Researcher: The target's only tryptophan sits in a loop at the site this nanobody is modelled against. The target is a peptidase S26 domain-containing protein from Alphaproteobacteria.

Its sequence is: MSDPVVIPLSAVASQTVLVPLSSQSIQLDIAQLATGLFMNITLNGTLVMAGVLCQDRTWIVRKSYFGLPGDLVFVDTMGTDDPDYSGLGKRYLLYYQEGQNV

The starting nanobody is: DVQLVESGGGLVQAGGSLRLSCAASGFTFKFLVMYWGRQAPGKGREWVSGINYNGDEKYYADSVKGRFTISRDNAKNTLYLQMNNLKPEDTALYYCARYASVTSYTLYWGQGTQVTVSS

Modelled complex:
Amino acid sequence: MSDPVVIPLSAVASQTVLVPLSSQSIQLDIAQLATGLFMNITLNGTLVMAGVLCQDRTWIVRKSYFGLPGDLVFVDTMGTDDPDYSGLGKRYLLYYQEGQNV
Amino acid sequence: DVQLVESGGGLVQAGGSLRLSCAASGFTFKFLVMYWGRQAPGKGREWVSGINYNGDEKYYADSVKGRFTISRDNAKNTLYLQMNNLKPEDTALYYCARYASVTSYTLYWGQGTQVTVSS
């Protein structure tokens, strides 16, 4: 299992992040709603997951059948709280772990 | 292999200063949050300070706030702790640490460097 990679985020209520992960084109749409922080994942131009609630130290994809050979996870660096937009990229970090769910 | 090697400890009089270093190898240092902890004789290990992966957020225990400064040099894979206005209560074995895995609350610790503050 390779080292985890941090995905830089901005502390804003809505953002789109385009990153190459495991040699694939990944688009993450991240939005703060009243009930939590939510993510859509587009893999190589195809939306593969939508409306995923982001939780502390909880894997987001959890399955390899979408063709991503890894998974995404938020980490609260100061506790166990689920991420919110005001702490993105600082208190709440998004990691990609290649080899997770394979 | 993951290695964390602390250095820079020693004997210093109260009011003095020391700068600790932690040389990291075997992992991608620039992506991880790093921590300093310490263990005084006969006591449990306590958290001292933390720093975000890129150095843009720094955290301190109340007992060291204003006296200690954490920093990192990602080009050199090195973590630092500048300790000023040292007190006898700061006497401890000082360790750097990282989380054992991205989702773990368990820390991987170095071997430590001894700091002794005489009155």
């Amino acid at each position: 299992m390779s080292d985890p990679v941090v995905i830089p985020l901005s502390a804003v209520a809505s953002q789109t992040v385009l990153v190459p992960l495991s040699s694939q084109s990944i688009q993450l749409d991240i939005a703060q709603l009243a009930t939590g922080l939510f993510m859509n994942i587009t893999l190589n131009g195809t939306l593969v997951m939508a409306g995923v609630l982001c939780q502390d130290r909880t894997w987001i994809v959890r399955k390899s059948y979408f063709g991503l050979p890894g998974d995404l996870v938020f980490v609260d660096t100061m506790g166990t709280d689920d991420p919110d937009y005001s702490g993105l990229g600082k208190r709440y970090l998004l990691y990609y772990q290649e080899g997770q769910n394979v | 292999d993951v290695q964390l090697v602390e250095s820079g400890g020693g004997l210093v009089q109260a009011g003095g200063s020391l700068r600790l270093s932690c040389a990291a190898s075997g992992f991608t240092f620039k992506f991880l949050v790093m921590y300093w902890g310490r263990q005084a004789p006969g006591k449990g290990r306590e958290w001292v300070s933390g720093i975000n992966y890129n150095g843009d957020e720094k955290y301190y225990a109340d007992s060291v706030k204003g006296r200690f400064t954490i920093s990192r040099d990602n080009a050199k894979n090195t973590l630092y702790l500048q300790m000023n206005n040292l007190k006898p209560e700061d006497t401890a074995l000082y360790y750097c640490a990282r989380y054992a895995s991205v989702t773990s609350y368990t820390l991987y610790w170095g071997q430590g460097t001894q700091v002794t503050v005489s009155s």

How do they meet?

Modeller: All structures and outcomes here come from a structural model, so they are plausible predictions that no measurement has confirmed. Numbering runs sequentially along each chain, with no antibody scheme. CDR1 meets the target's N-terminal stretch, Thr77 and Tyr95. CDR2 reaches target Met78, Lys90 and Leu93, while CDR3 covers target Arg57, Val73 and that tryptophan, Trp59.

Researcher: What does T28V/T103L do in the first round?

Modeller: It is predicted to be neutral, so the parent sequence stays. In CDR1, Val28 keeps its backbone hydrogen bond and packing with target Asp3 but loses the hydroxyl's bond. In CDR3, Leu103 still lies against target Arg57 and Trp59 but leaves Val73.

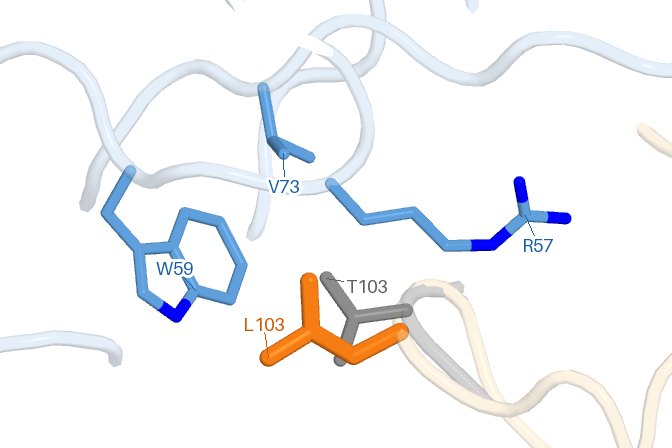
T103L beside target Arg57, Trp59 and Val73, with the old side chain gray, the new one orange and target residues blue. These views use one predicted model apiece and draw its polar contacts as dashes; the description keeps to bonds found in a majority of the models.

Researcher: And F31N, in CDR1?

Modeller: Predicted affinity rises, and the substitution is kept. Binder Phe31 rests on target Val5 and Val6. Asn31 trades that for a hydrogen bond to the backbone of target Pro4, retaining its own backbone bond to Tyr95. Binder Asn52 also gains a bond to the target's Gly89 backbone. A small polar group may suit the N-terminal loop better than a ring.

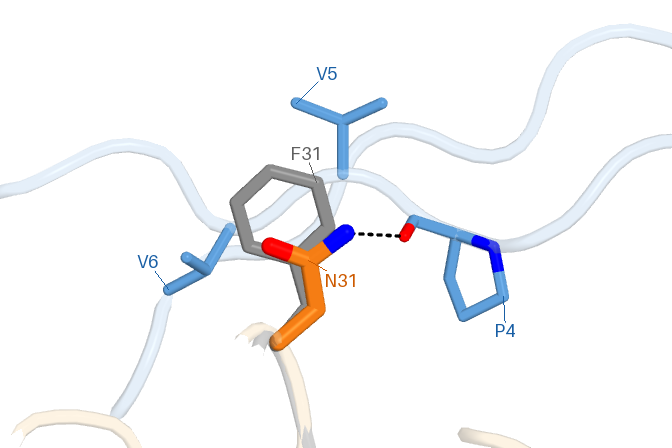
F31N with target Pro4, Val5 and Val6.

Researcher: What about N31W/Y35L?

Modeller: It scores below the parent sequence and is dropped. Binder Trp31 returns to target Val5 and Val6 at the expense of the Pro4 bond. Binder Leu35 cannot make the tyrosine's hydrogen bond to the target's Thr77 backbone, and framework Trp47 leaves target Met78. Either substitution could be responsible.

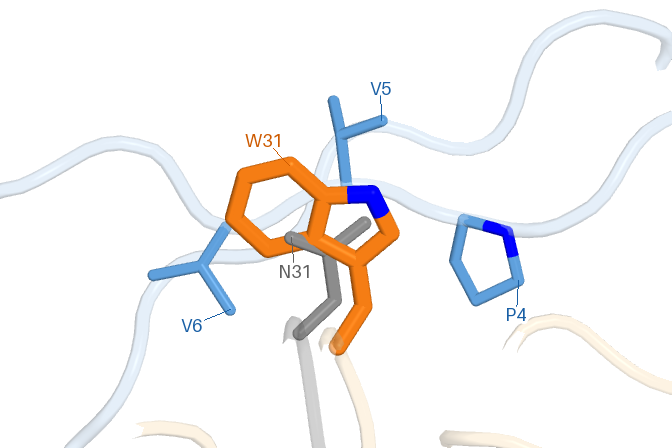
N31W with target Pro4, Val5 and Val6.

Researcher: How does V33P/V102I fare?

Modeller: The modelled interaction gets stronger, and both join the parent sequence. In CDR1, Pro33 sits against target Thr77 just as valine does. In CDR3, Ile102 keeps target Pro4, Val73 and Tyr95 but loses Trp59. Proline may stiffen its loop, or isoleucine may fill the hydrophobic patch better, but the contacts show no clear cause.

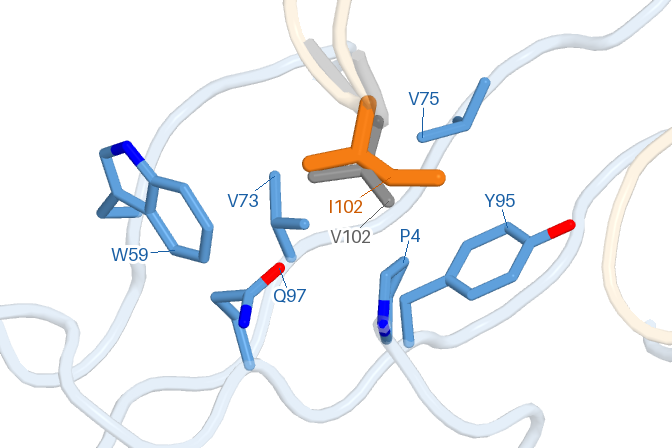
V102I among target Pro4, Trp59, Val73 and Tyr95.

Researcher: What comes of P33Y/N52G?

Modeller: It is predicted to be severely damaging and is discarded. In the parent sequence, Pro33 touches target Thr77, while Asn52 in CDR2 bonds to the target's Lys90 backbone and leans on Leu93. The variant cannot be placed reliably, so its contacts are unknown.

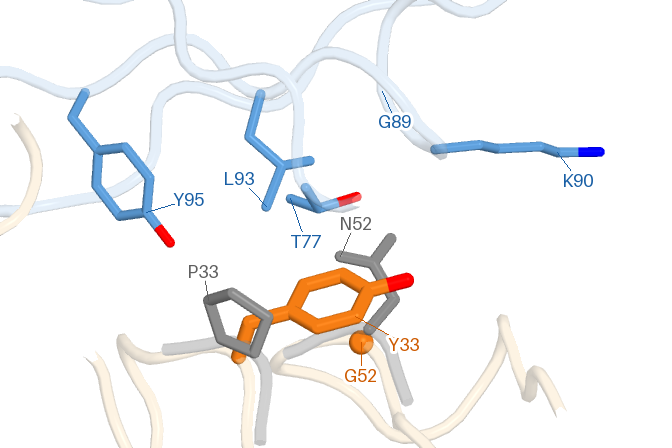
P33Y/N52G near target Thr77, Lys90 and Leu93.

Researcher: And L32W/N52W?

Modeller: Predicted affinity falls steeply, so neither is kept. Large rings replace binder Leu32, which contacts target Tyr95, and binder Asn52, with its bond to the target backbone. Crowding is plausible, but the binding arrangement is too uncertain to show it.

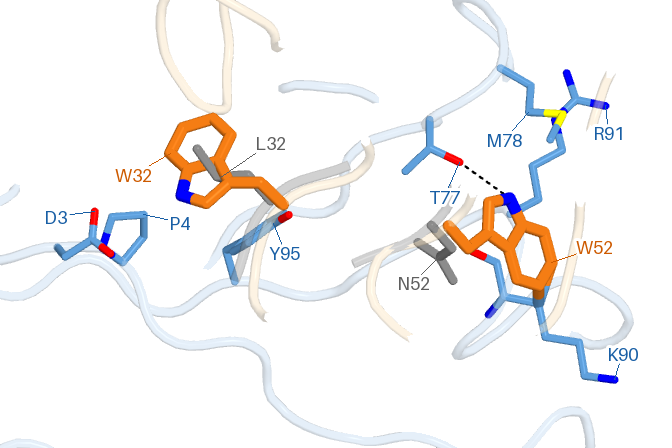
L32W/N52W near target Pro4, Thr77, Lys90 and Tyr95.

Researcher: What happens with L32G/S104E?

Modeller: It scores far below the parent sequence, which stands. Without a side chain, binder Gly32 hardly reaches target Tyr95. Binder Glu104 only brushes target Arg57, where Ser104 makes a backbone hydrogen bond. Binder Ile102 and Thr103 also lose target Val73 and Arg57 respectively, suggesting that CDR3 is unseated.

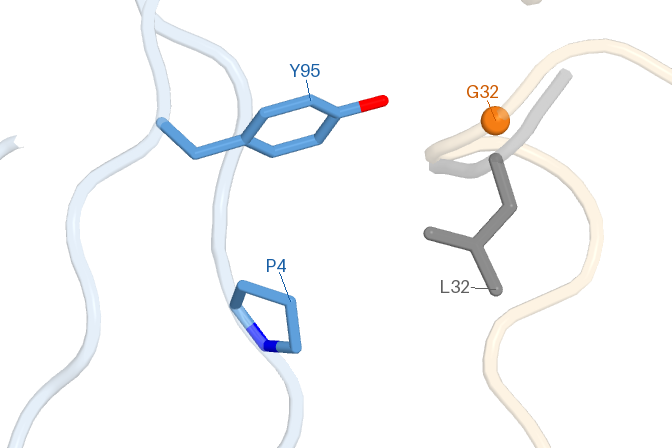
L32G with target Pro4 and Tyr95.

Researcher: What about D56S, in the binder's CDR2?

Modeller: It is predicted to be tolerated, with no gain, and is not adopted. The aspartate's salt bridge to target Lys90 gives way to a glancing contact between serine and target Gly89. That bridge seems dispensable, perhaps because binder Glu57 also pairs with the lysine.

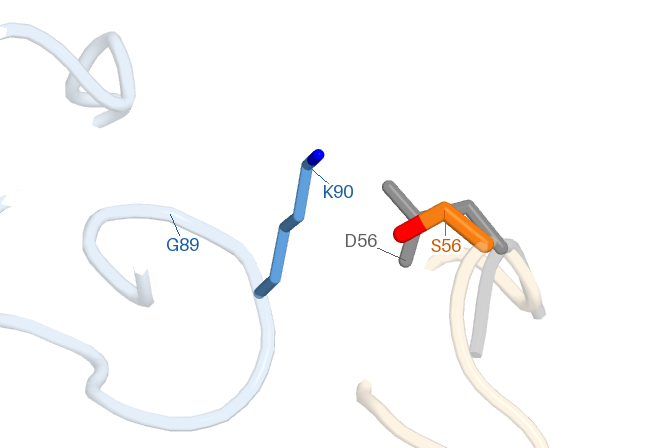
D56S with target Gly89 and Lys90.

Researcher: And P33L alone?

Modeller: The modelled interaction gets much weaker, so proline stays. Binder Leu33 still touches target Thr77, but its neighbours suffer: binder Leu32 leaves target Tyr95, binder Tyr35 loses its bond to target Thr77, and binder Trp47 leaves target Met78. The larger side chain may wedge the surfaces apart.

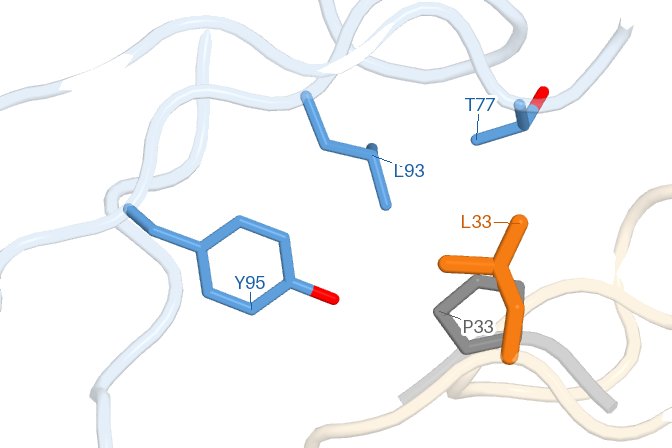
P33L with target Thr77, Leu93 and Tyr95.

Researcher: How does the round with P33Y/N52E go?

Modeller: The pair is predicted to be strongly deleterious and is set aside. It puts a ring where proline meets target Thr77, and a longer, charged side chain where asparagine bonds to the target's Lys90 backbone. No trustworthy arrangement emerges from which to read new contacts.

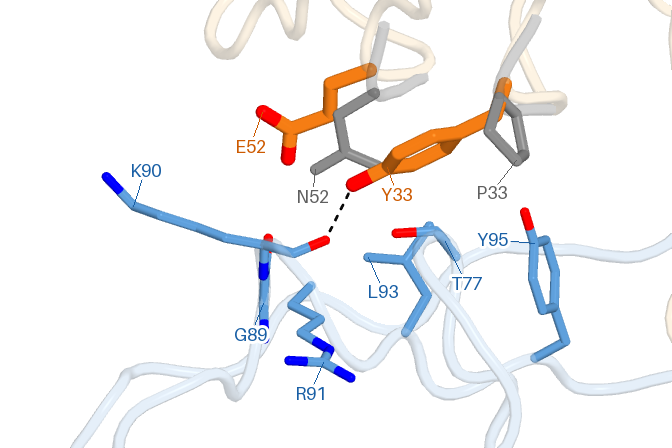
P33Y/N52E near target Thr77, Lys90, Arg91 and Leu93.

Researcher: What does Y35R/N52D do?

Modeller: Predicted affinity falls sharply, and the parent sequence stays. Binder Arg35 preserves the bond to the target's Thr77 backbone, but binder Asp52 holds neither target Lys90 nor Leu93. Binder Pro33 and Trp47 lose their packing, although binder Tyr105 gains hydrogen bonds to target Arg57 and Gly79. Aspartate lacks asparagine's hydrogen-bond donor, which may matter, though arginine could share the blame.

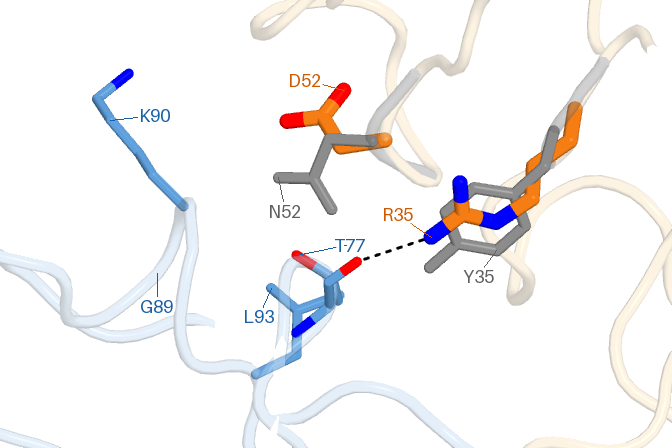
Y35R/N52D with target Thr77, Gly89, Lys90 and Leu93.

Researcher: And L32W/Y99E?

Modeller: It scores below the parent sequence and is dropped. In CDR3, Glu99 forms a salt bridge with target Arg57, which the tyrosine only grazes. Binder Trp32, however, lies on target Pro4 instead of Tyr95. The new charge pair may not repay that shift, but the effects cannot be separated.

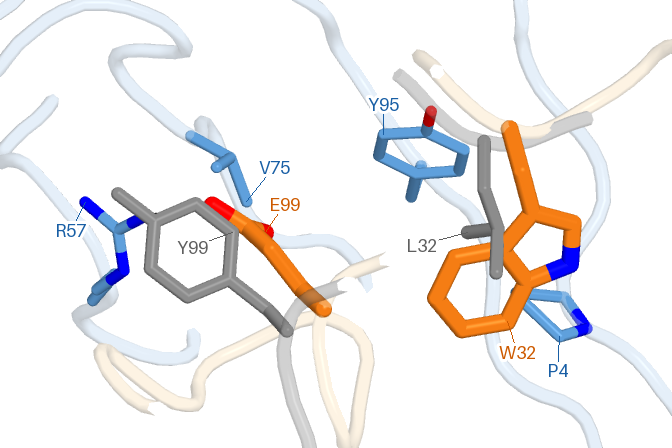
L32W/Y99E with target Pro4, Arg57 and Tyr95.

Researcher: What about N52S/Y53L, both in CDR2?

Modeller: It is predicted to be very damaging, and neither carries forward. Binder Leu53 keeps the tyrosine's partners, target Val6 and Leu93, whereas binder Ser52 makes no lasting contact. Binder Glu57 loses its salt bridge to target Lys90, and binder Trp47 loses target Met78. Serine may be too short to replace asparagine, though losing the ring could also cost something.

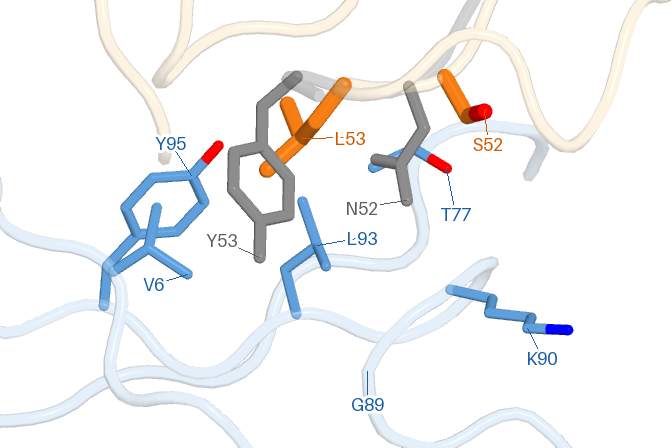
N52S/Y53L with target Val6, Lys90 and Leu93.

Researcher: How does P33I fare?

Modeller: It scores far below the parent sequence, so proline remains. Binder Ile33 keeps target Thr77 and adds Leu93, yet binder Leu32 and Trp47 come away from target Tyr95 and Met78. As with leucine, extra bulk here appears to disturb the surrounding fit.

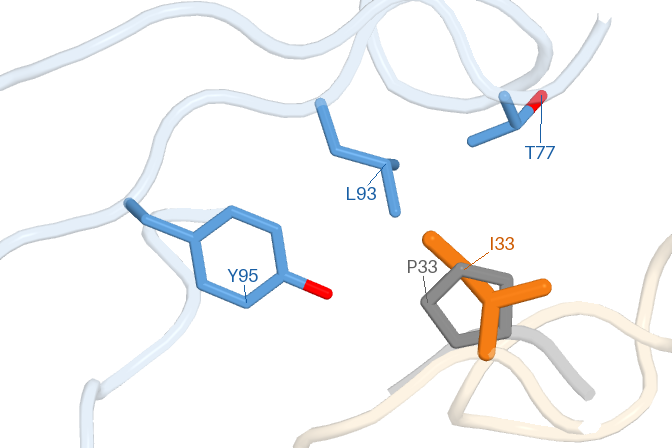
P33I with target Thr77, Leu93 and Tyr95.

Researcher: And K30S/E57A?

Modeller: It is predicted to be beneficial, and both enter the parent sequence. Binder position 30 has no persistent target contact as either lysine or serine. Binder Ala57 gives up the salt bridge to target Lys90 but still lies against it. Binder Asp56 now packs against that lysine too, and binder Tyr99 gains a hydrogen bond to target Arg57, while binder Tyr105 loses one to target Asp56. Exposed salt bridges often contribute little, and trimming the glutamate may let CDR2 settle, but neither substitution is tested alone.

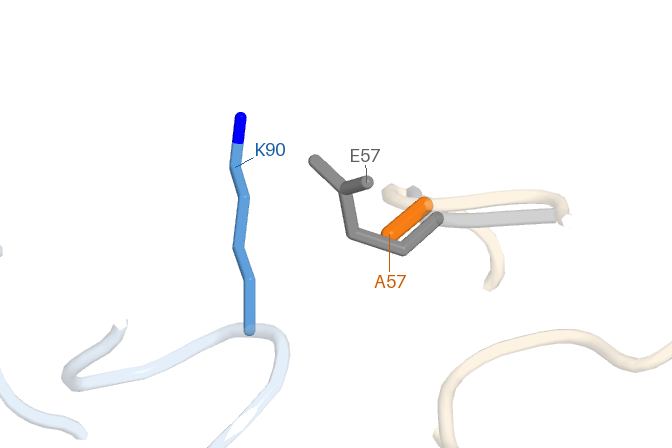
E57A with target Lys90.

Researcher: What comes of N31Y/N52D?

Modeller: The modelled interaction gets far weaker, and the pair is rejected. Binder Tyr31 spreads over target Pro4, Val5 and Val6 but forfeits the Pro4 hydrogen bond. In the parent sequence, Asn52 now bonds to the target's Gly89 backbone and contacts Lys90 and Leu93; aspartate merely skims Gly89 and Lys90. Both substitutions remove an amide bonded to target backbone, which may explain the loss.

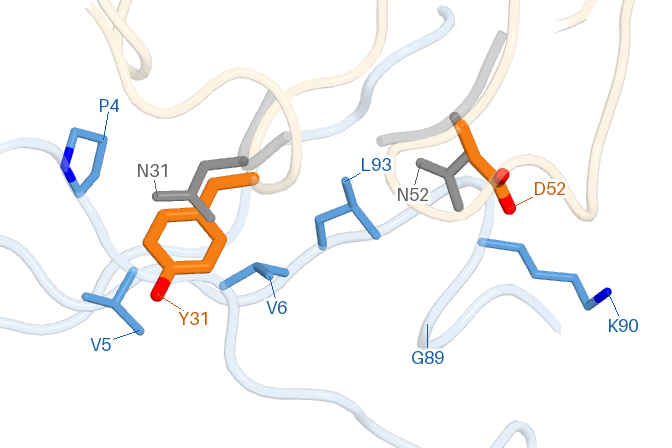
N31Y/N52D with target Pro4, Val5, Val6, Gly89 and Lys90.

Researcher: What does Y59H/T103W do?

Modeller: Predicted affinity falls a long way, so neither is retained. Binder His59 keeps the contact with target Met78, though binder Trp47 loses it. Binder Trp103 touches only target Trp59, whereas threonine also reaches Arg57 and Val73. Since leucine is tolerated there in the first round, tryptophan may be too large, but histidine may contribute too.

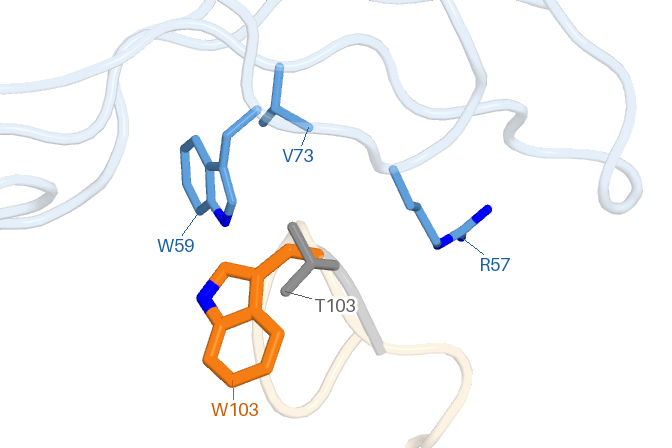
T103W with target Arg57, Trp59 and Val73.

Researcher: And Y99Q?

Modeller: It is predicted to be neutral, leaving the parent sequence unchanged. Binder Gln99 loses the hydrogen bond to target Arg57 and makes only faint contact with Val75 and Tyr95, while binder Ile102 picks up target Trp59. The tyrosine's bond appears not to be essential.

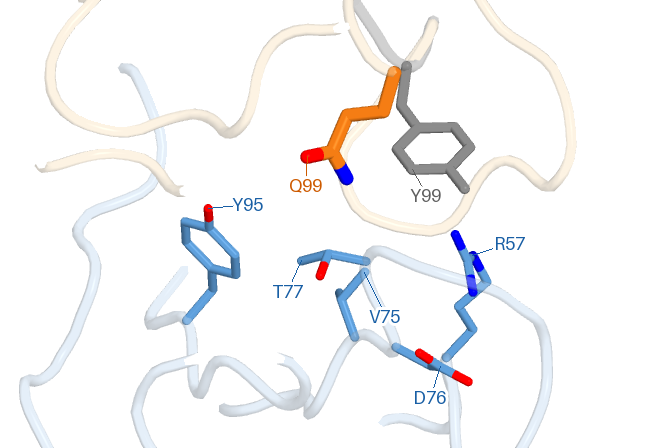
Y99Q with target Arg57, Val75 and Tyr95.

Researcher: Which design is best overall?

Modeller: The one carrying K30S/F31N/V33P/E57A/V102I. It scores far above the start, and its interface is predicted with confidence.

Its sequence is: DVQLVESGGGLVQAGGSLRLSCAASGFTFSNLPMYWGRQAPGKGREWVSGINYNGDAKYYADSVKGRFTISRDNAKNTLYLQMNNLKPEDTALYYCARYASITSYTLYWGQGTQVTVSS

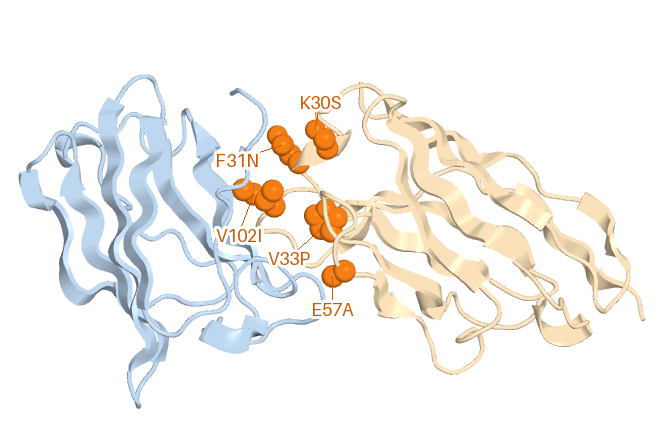
The whole final complex, with the target pale blue, the binder pale orange and side chains that differ from the start as orange spheres.

Researcher: What does this target want from a binder?

Modeller: The predictions favor polar groups that reach the target's loop backbone: binder Asn31 to target Pro4, binder Tyr35 to target Thr77, and binder Asn52 to target Gly89 or Lys90. Every replacement of Asn52 scores far lower, though always alongside another substitution.

They also favor close, compact packing. That means a small residue, here proline, at binder position 33 against target Thr77, aliphatic binder Leu32 and Ile102 around target Tyr95, and aromatic binder Trp47 and Tyr59 on target Met78. A modest side chain at binder position 103 suits target Arg57 and Trp59.

They argue against leucine or isoleucine at binder position 33 and rings at 31. On paired evidence only, they also disfavor glycine or tryptophan at 32 and tryptophan at 103. Salt bridges to target Lys90 appear individually expendable, and an added contact tends not to help predicted affinity when its neighbours lose theirs.